# Designing a minibinder for a bacterial abasic site processing protein

Target sequence: MCNEYRLERSLDELLQEFSQLRIPLEWEGGAPNLEPRVSIRPTDRAPVIVGQDGAAVLKQLAWGFPRPKGGPVINFRSEGRQFPNGRCLIPADGFYEFTGTKSPKSKWLFEGAEGPLFAIAGLIREDRFTMLTCAPGPDIAPYHDRQIVILPKKDWAAWLGPPEEQPPIGPLPAGSLTVTQVR

Starting binder sequence: SNVEAWKKFMRKYVNDIGDLMGLLDIFLEDYEDLDVEEARIIIEFLIEKFKKIKVSKEEAKEIKKAVKKLKEIAKRKGDDLEKELQELYDLFN

The two are predicted to dock like this:
Amino acid sequence: MCNEYRLERSLDELLQEFSQLRIPLEWEGGAPNLEPRVSIRPTDRAPVIVGQDGAAVLKQLAWGFPRPKGGPVINFRSEGRQFPNGRCLIPADGFYEFTGTKSPKSKWLFEGAEGPLFAIAGLIREDRFTMLTCAPGPDIAPYHDRQIVILPKKDWAAWLGPPEEQPPIGPLPAGSLTVTQVR
Amino acid sequence: SNVEAWKKFMRKYVNDIGDLMGLLDIFLEDYEDLDVEEARIIIEFLIEKFKKIKVSKEEAKEIKKAVKKLKEIAKRKGDDLEKELQELYDLFN
Repeated sequence: MCNEYRLERSLDELLQEFSQLRIPLEWEGGAPNLEPRVSIRPTDRAPVIVGQDGAAVLKQLAWGFPRPKGGPVINFRSEGRQFPNGRCLIPADGFYEFTGTKSPKSKWLFEGAEGPLFAIAGLIREDRFTMLTCAPGPDIAPYHDRQIVILPKKDWAAWLGPPEEQPPIGPLPAGSLTVTQVR
Repeated sequence: SNVEAWKKFMRKYVNDIGDLMGLLDIFLEDYEDLDVEEARIIIEFLIEKFKKIKVSKEEAKEIKKAVKKLKEIAKRKGDDLEKELQELYDLFN
């Protein structure tokens, strides 16, 4: 289960990427200050992107739905499910997985093979967000029995678009992610 | 209370079929620590919501799998929930 991710991309890098996809990226108020974040964890506030009137709108929301019992709901399973409401993109440039039975566990950084910026499929409810998960693809399977849903850039507009039109979601093909041990 | 926390969660965070399936997953994790009357209230809520919503074949398969796990937990706990859980299961036949 992913419980830590990285976003060190600047607002200008996000703007450039969305411009290349012909998706206008906007925000409310003044330009947000996106300091590099090597570690974003449950309950932290982080940038998420929602669709609104043909544009993408950046918001800063807290990670995790309040859970009835225990810690926050930081992800939902996505297999065979539809999410017509509150779909968001969670920009990231890395995520972490942990292996081993002894503390401290081995820590592994996963990055996109094609470039630094990718997007995790997420849901917004109220002022919170959560991530979608799926069965692991080939790059993740040796490390964990679940993975976050990473959306190919060709599907970002559809994910942010009309509620009834959800693009296919699931693991990426082998070779889409690289891994580095960082602890 | 656990029931009040569940009502708050359902009211704010459960809007559609994906959320209902997520609620079911969360209930599976939490049921061990609920008394039978708390669990009954949540199961009855799930029955009422799922009666009103169309589900795909894949969704129905996942929901039935989760309800089978709930039945196993109820047997182990000695909870008298067979009727309610069978009703929930049968919605997807």

The site on this abasic site processing protein consists of loops and neighboring strands, rich in arginine and proline. From helix 1 of the 93-residue binder, A5, W6, F9 and Y13 lie around target P66 and P68. Farther along, D16 and D19 form salt bridges with target R125, D25 with target R81, and E29 and D30 with target R67.

All structures and binding effects here are computed rather than measured. Each variant is built on, and compared with, the current lead, the best design up to that point. Residues belong to the binder unless marked as the target's.

## The target's arginines

What does E29H, in helix 2, do to the starting design?

Prediction: The variant ranks far lower and is dropped. E29 lies against target R67 and pairs with its charge, which a shorter, mostly neutral histidine would do poorly. The calculation cannot place this variant reliably, however, so the cause is uncertain.

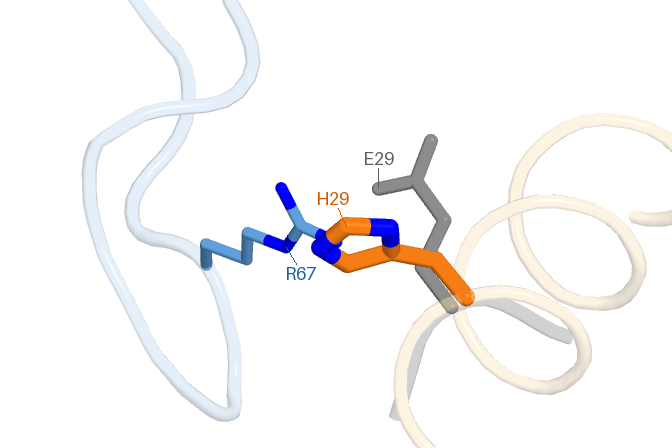
E29H laid onto the earlier design's pose, with the old side chain gray, the new one orange and target R67 blue. The close-ups each come from a single predicted structure, whose polar contacts are dashed; the text goes by what most predictions agree on, which may be fewer bonds.

How does A5E in helix 1 fare together with M21F in helix 2?

Prediction: The pair is strongly favored by the calculation and becomes the current lead. Position 5 still meets target P68 and position 21 target R81, while F9 gains contact with target R67, K12 reaches target E126, and D16 hydrogen-bonds to the backbone of target N85. A phenyl ring may suit arginine's flat guanidinium group, but neither replacement can be credited alone.

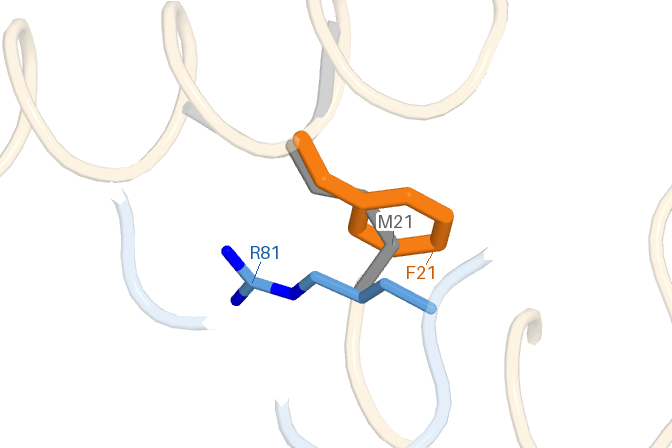
M21F beside target R81.

What follows from N15W, in the loop after helix 1?

Prediction: This replacement is predicted to boost binding and is carried forward. Asparagine only grazes target R125, whereas tryptophan rests against it, probably offering the arginine a broader surface. N2 also gains contact with target P68, and F9 with target F65 and V73.

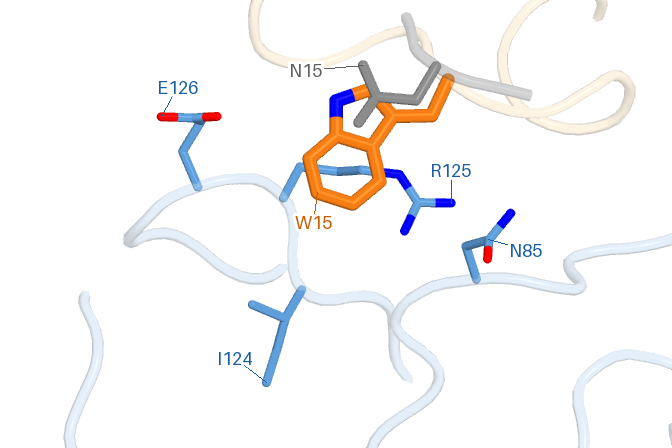
N15W among target N85, I124, R125 and E126.

What if W15N is combined with K65E in helix 4?

Prediction: The variant ranks far lower, so W15 stays. Position 15 lets go of target R125, and helix 1 loses contacts with target P68, V73 and R128. This fits the value of tryptophan just seen, though K65E may add a cost even without a lasting target contact in either form.

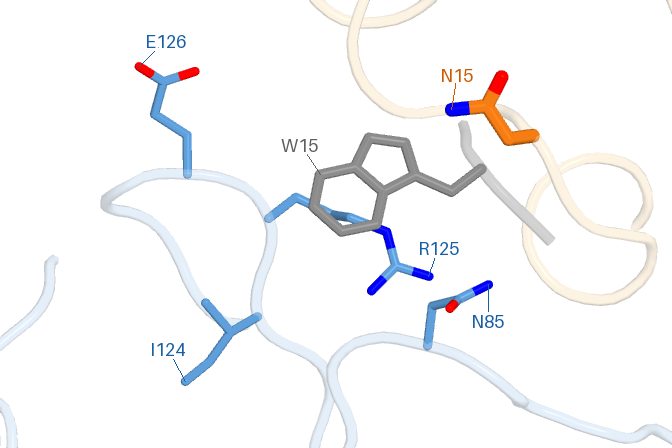
W15N with target N85, I124, R125 and E126.

How do E5V and F21E compare with the current lead?

Prediction: They rank about level with it and are not kept. V5 still touches target P68, and E21 adds a salt bridge to its contact with target R81. Meanwhile D25 and E62 lose their bridges to target R77, so gains and losses may cancel.

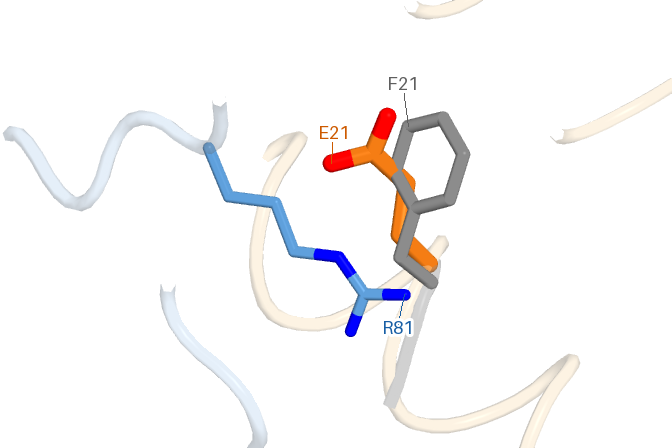
F21E beside target R81.

What happens with F21Y plus E38A in helix 3?

Prediction: The calculation strongly disfavors the pair. Tyrosine keeps the contact with target R81, but alanine cannot make E38's salt bridge to target K69, and N2 and E5 leave target P68. The missing charge is a plausible cause, although the added hydroxyl could also matter.

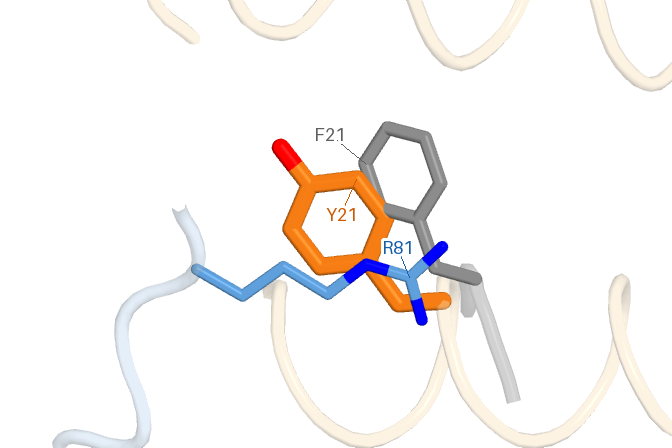
F21Y beside target R81.

What is the effect of D25N in helix 2 with L34Y in the following loop?

Prediction: Together they are expected to diminish binding greatly. D25, which in the current lead bridges to target R77, becomes a neutral residue that only brushes target R81. Position 34 trades a glancing contact with target K69 for a firmer one with target R67. The whole binder shifts, perhaps through lost charge, added bulk or both.

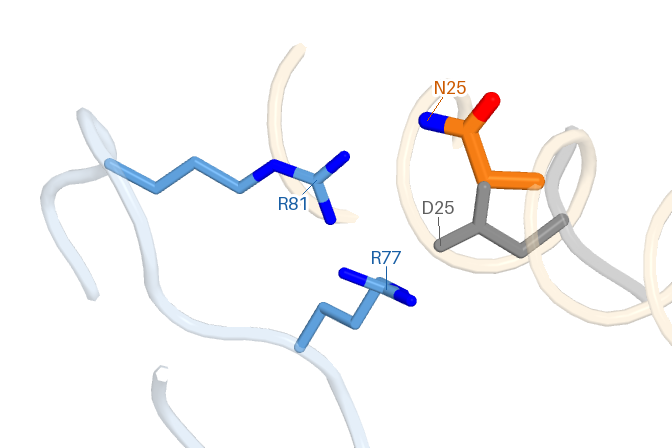
D25N with target R77 and R81.

## The end of helix 1 and the turn into helix 2

Where does Y13L with I26E rank?

Prediction: It falls far below the current lead. Y13 spans target F65, P66, R125, E126 and R128, while leucine reaches only target R125 and E126. E26 stays against target V73 and gains a salt bridge to target R67. The ring's lost coverage may outweigh that bridge, or a charge may sit poorly beside valine.

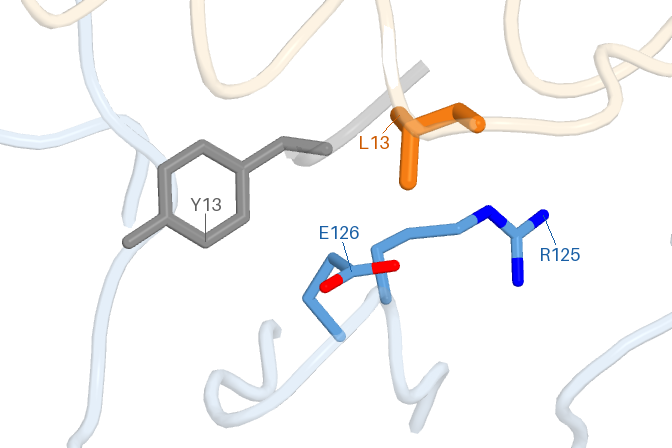
Y13L near target R125 and E126, with the old binder laid onto the new pose.

What do K12F and G18F do together?

Prediction: They are strongly disfavored. F12 keeps the contact with target E126, and F18 spreads over target R81, Q82, F83 and P84, a stretch that glycine only skims. Yet D16 loses its contact with target P84 and its hydrogen bond to the target N85 backbone, and D19 leaves target F76. Bulk at position 18 may displace its neighbors.

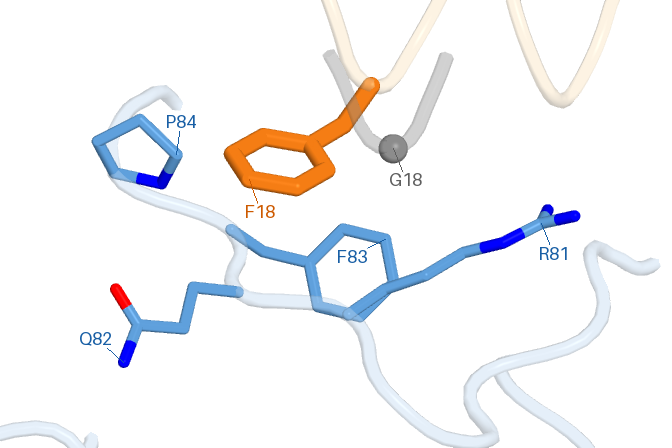
G18F with target R81, Q82, F83 and P84.

How does Y13F fare alongside I17R?

Prediction: This variant ranks far lower. Without the hydroxyl, position 13 keeps target R125 and E126 but loses target F65, P66 and R128, and F9 changes partners. Position 17 remains at the fringe of target Q82. The hydroxyl may help seat helix 1, though adding arginine near a positive site could also be costly.

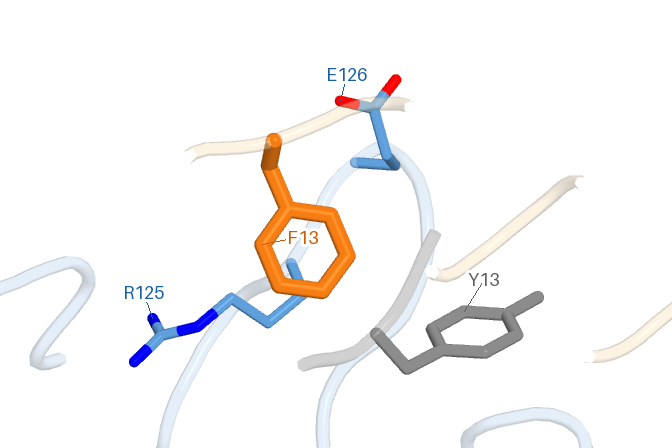
Y13F near target R125 and E126, with the old binder laid onto the new pose.

What comes of combining Y13L and G18F?

Prediction: Modelled binding is greatly diminished. L13 meets target F65 and F76 and makes a backbone hydrogen bond to target R125, but gives up target P66, E126 and R128. F18 lies against target R81 and Q82, while D16 again loses its bond to the target N85 backbone. Either replacement could be responsible.

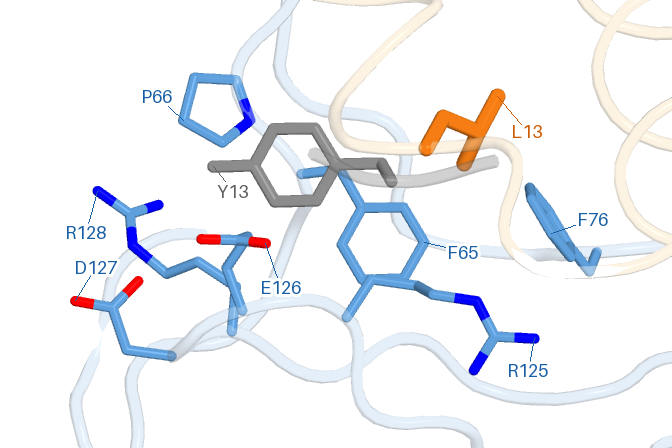
Y13L among target F65, P66, F76, R125, E126, D127 and R128.

Does K12L alone change the ranking?

Prediction: The ranking is essentially unchanged, and K12 stays. Leucine touches target E126 as lysine does, suggesting that this contact needs no positive charge. The bridges from D25 and E62 to target R77 disappear at no evident cost.

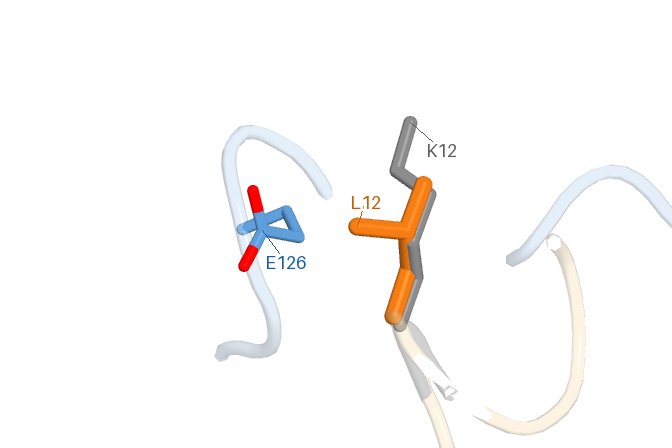
K12L beside target E126.

## The target loops around K69 and R81

What happens when N2D, near the binder's N terminus, accompanies F21M?

Prediction: The variant ranks lower. Position 2 leaves target P68 for a salt bridge with target K69, and methionine remains against target R81. F9 loses target R67 and V73. The result fits a preference for phenylalanine over methionine at position 21, without isolating it.

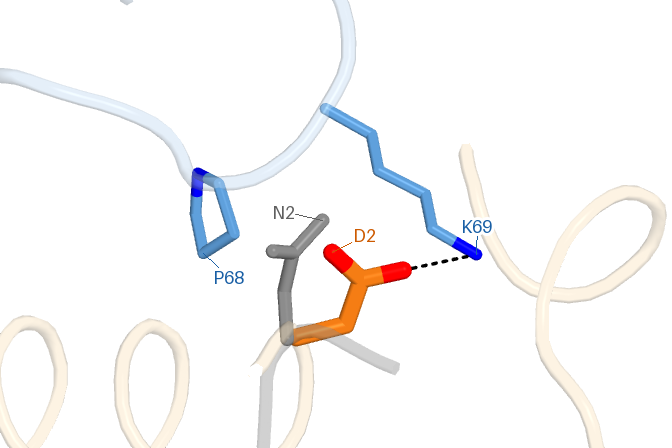
N2D with target P68 and K69.

How does F21D fare with E59S in helix 4?

Prediction: The calculation disfavors this pair. D21 adds a salt bridge to target R81, while S59, like glutamate, hardly reaches target G80. E62 loses its bridges to target R77 and R81, so the new acid may simply compete with an existing one.

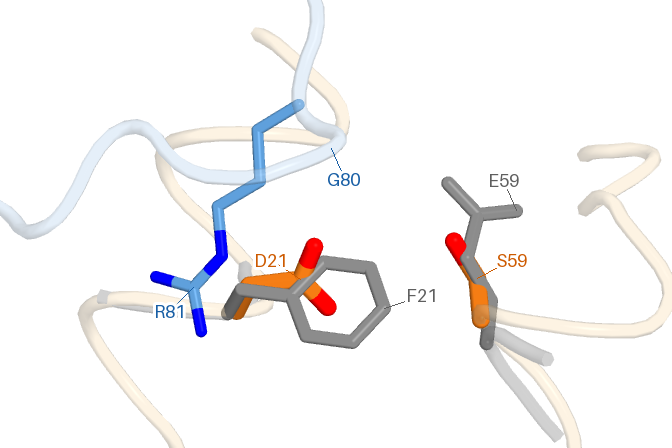
F21D and E59S with target G80 and R81.

What does E38Y do by itself?

Prediction: It is predicted to diminish binding sharply. The salt bridge to target K69 goes, and tyrosine finds no stable target partner. As in the variant containing E38A, N2 and E5 leave target P68 and F9 leaves target R67, suggesting that E38 helps position the binder along this loop.

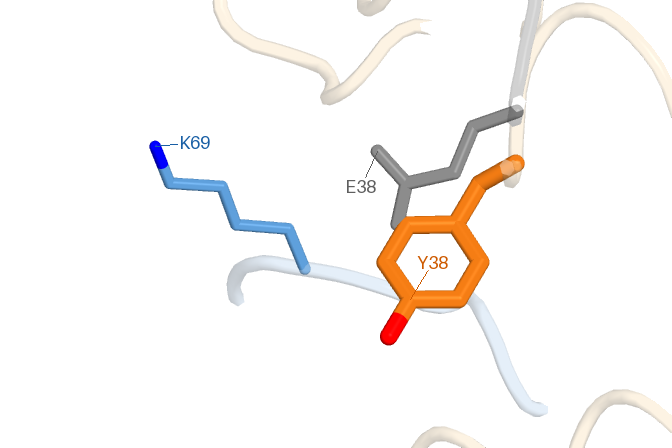
E38Y with target K69.

Where do N2I and I26L place the design?

Prediction: It ranks about the same, and the current lead stands. I2 keeps the contact with target P68, and L26 touches target R67 as well as V73. Both positions appear to tolerate these nonpolar side chains, even though E29 loses its bridge to target R67.

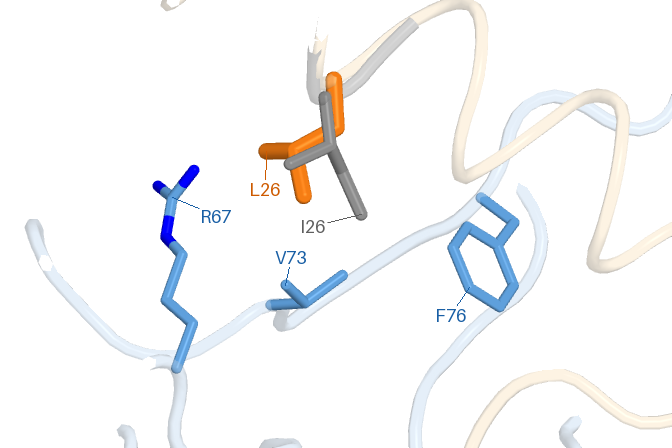
I26L with target R67, V73 and F76.

What results from I41A in helix 3 with E59Q?

Prediction: The variant ranks higher and becomes the current lead. Where glutamate only skims target G80, glutamine hydrogen-bonds to that residue's backbone and to target Q82. An amide can donate hydrogen bonds that a carboxylate cannot, which may explain the gain. Position 41 has no persistent target contact before or after, but an indirect contribution remains possible.

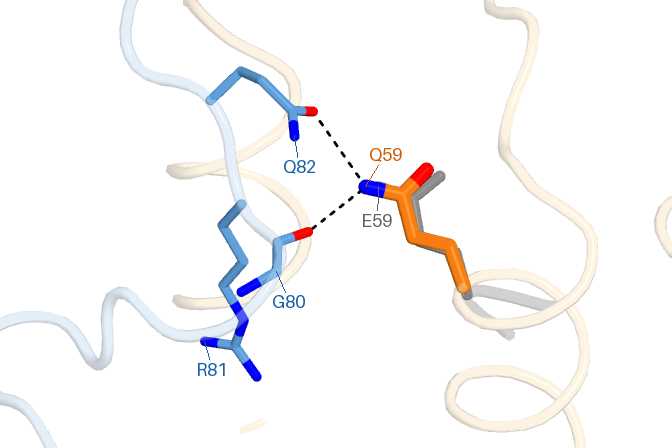
E59Q with target G80, R81 and Q82.

How does D25F affect this current lead?

Prediction: It is heavily disfavored and is not kept. D25 now forms a salt bridge with target R81, which phenylalanine merely grazes. Together with the variant containing D25N, this suggests that the position needs a negative charge.

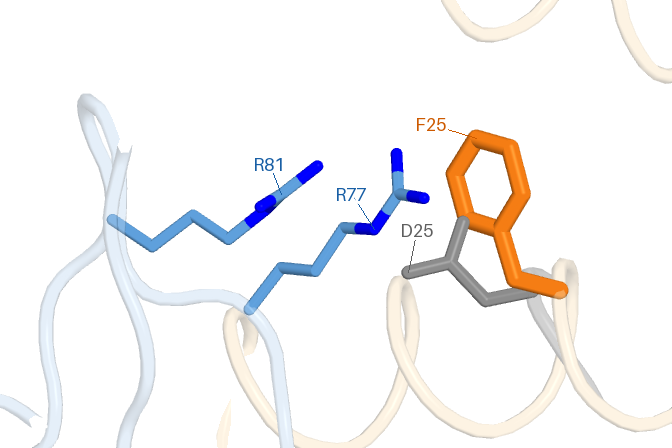
D25F with target R77 and R81.

## The whole interface

The best design overall carries A5E, N15W, M21F, I41A and E59Q. It ranks far above the start, and its interface is predicted with confidence.

Final binder sequence: SNVEEWKKFMRKYVWDIGDLFGLLDIFLEDYEDLDVEEARAIIEFLIEKFKKIKVSKEQAKEIKKAVKKLKEIAKRKGDDLEKELQELYDLFN

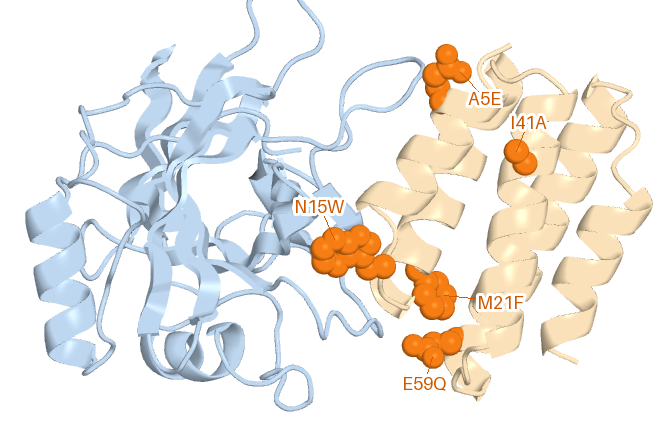
The final complex, with the target pale blue, the binder pale orange and side chains that differ from the start as orange spheres.

The predictions favor an aromatic face on helix 1, with W6, F9 and Y13 covering the target loop from F65 to P68, followed by tryptophan at position 15 against target R125. Acids complement the target's arginines: D16 and D19 at target R125, D25 and E62 at target R81, and D30 at target R67. Glutamate is also favored at positions 29 and 38, although neither salt bridge appears in the final interface.

Near target G80 to Q82, the calculations favor glycine at position 18, phenylalanine at 21 and glutamine at 59, though the evidence comes from paired replacements, and one variant with glutamate at 21 ranks about as well. Positions 2, 5, 12 and 26 appear to allow some variation.

The predictions argue against replacing Y13, adding bulk at position 18, or removing the acids at 25, 29 and 38. A new salt bridge or a broader contact does not by itself raise predicted binding, so each gain should be weighed against the contacts it displaces.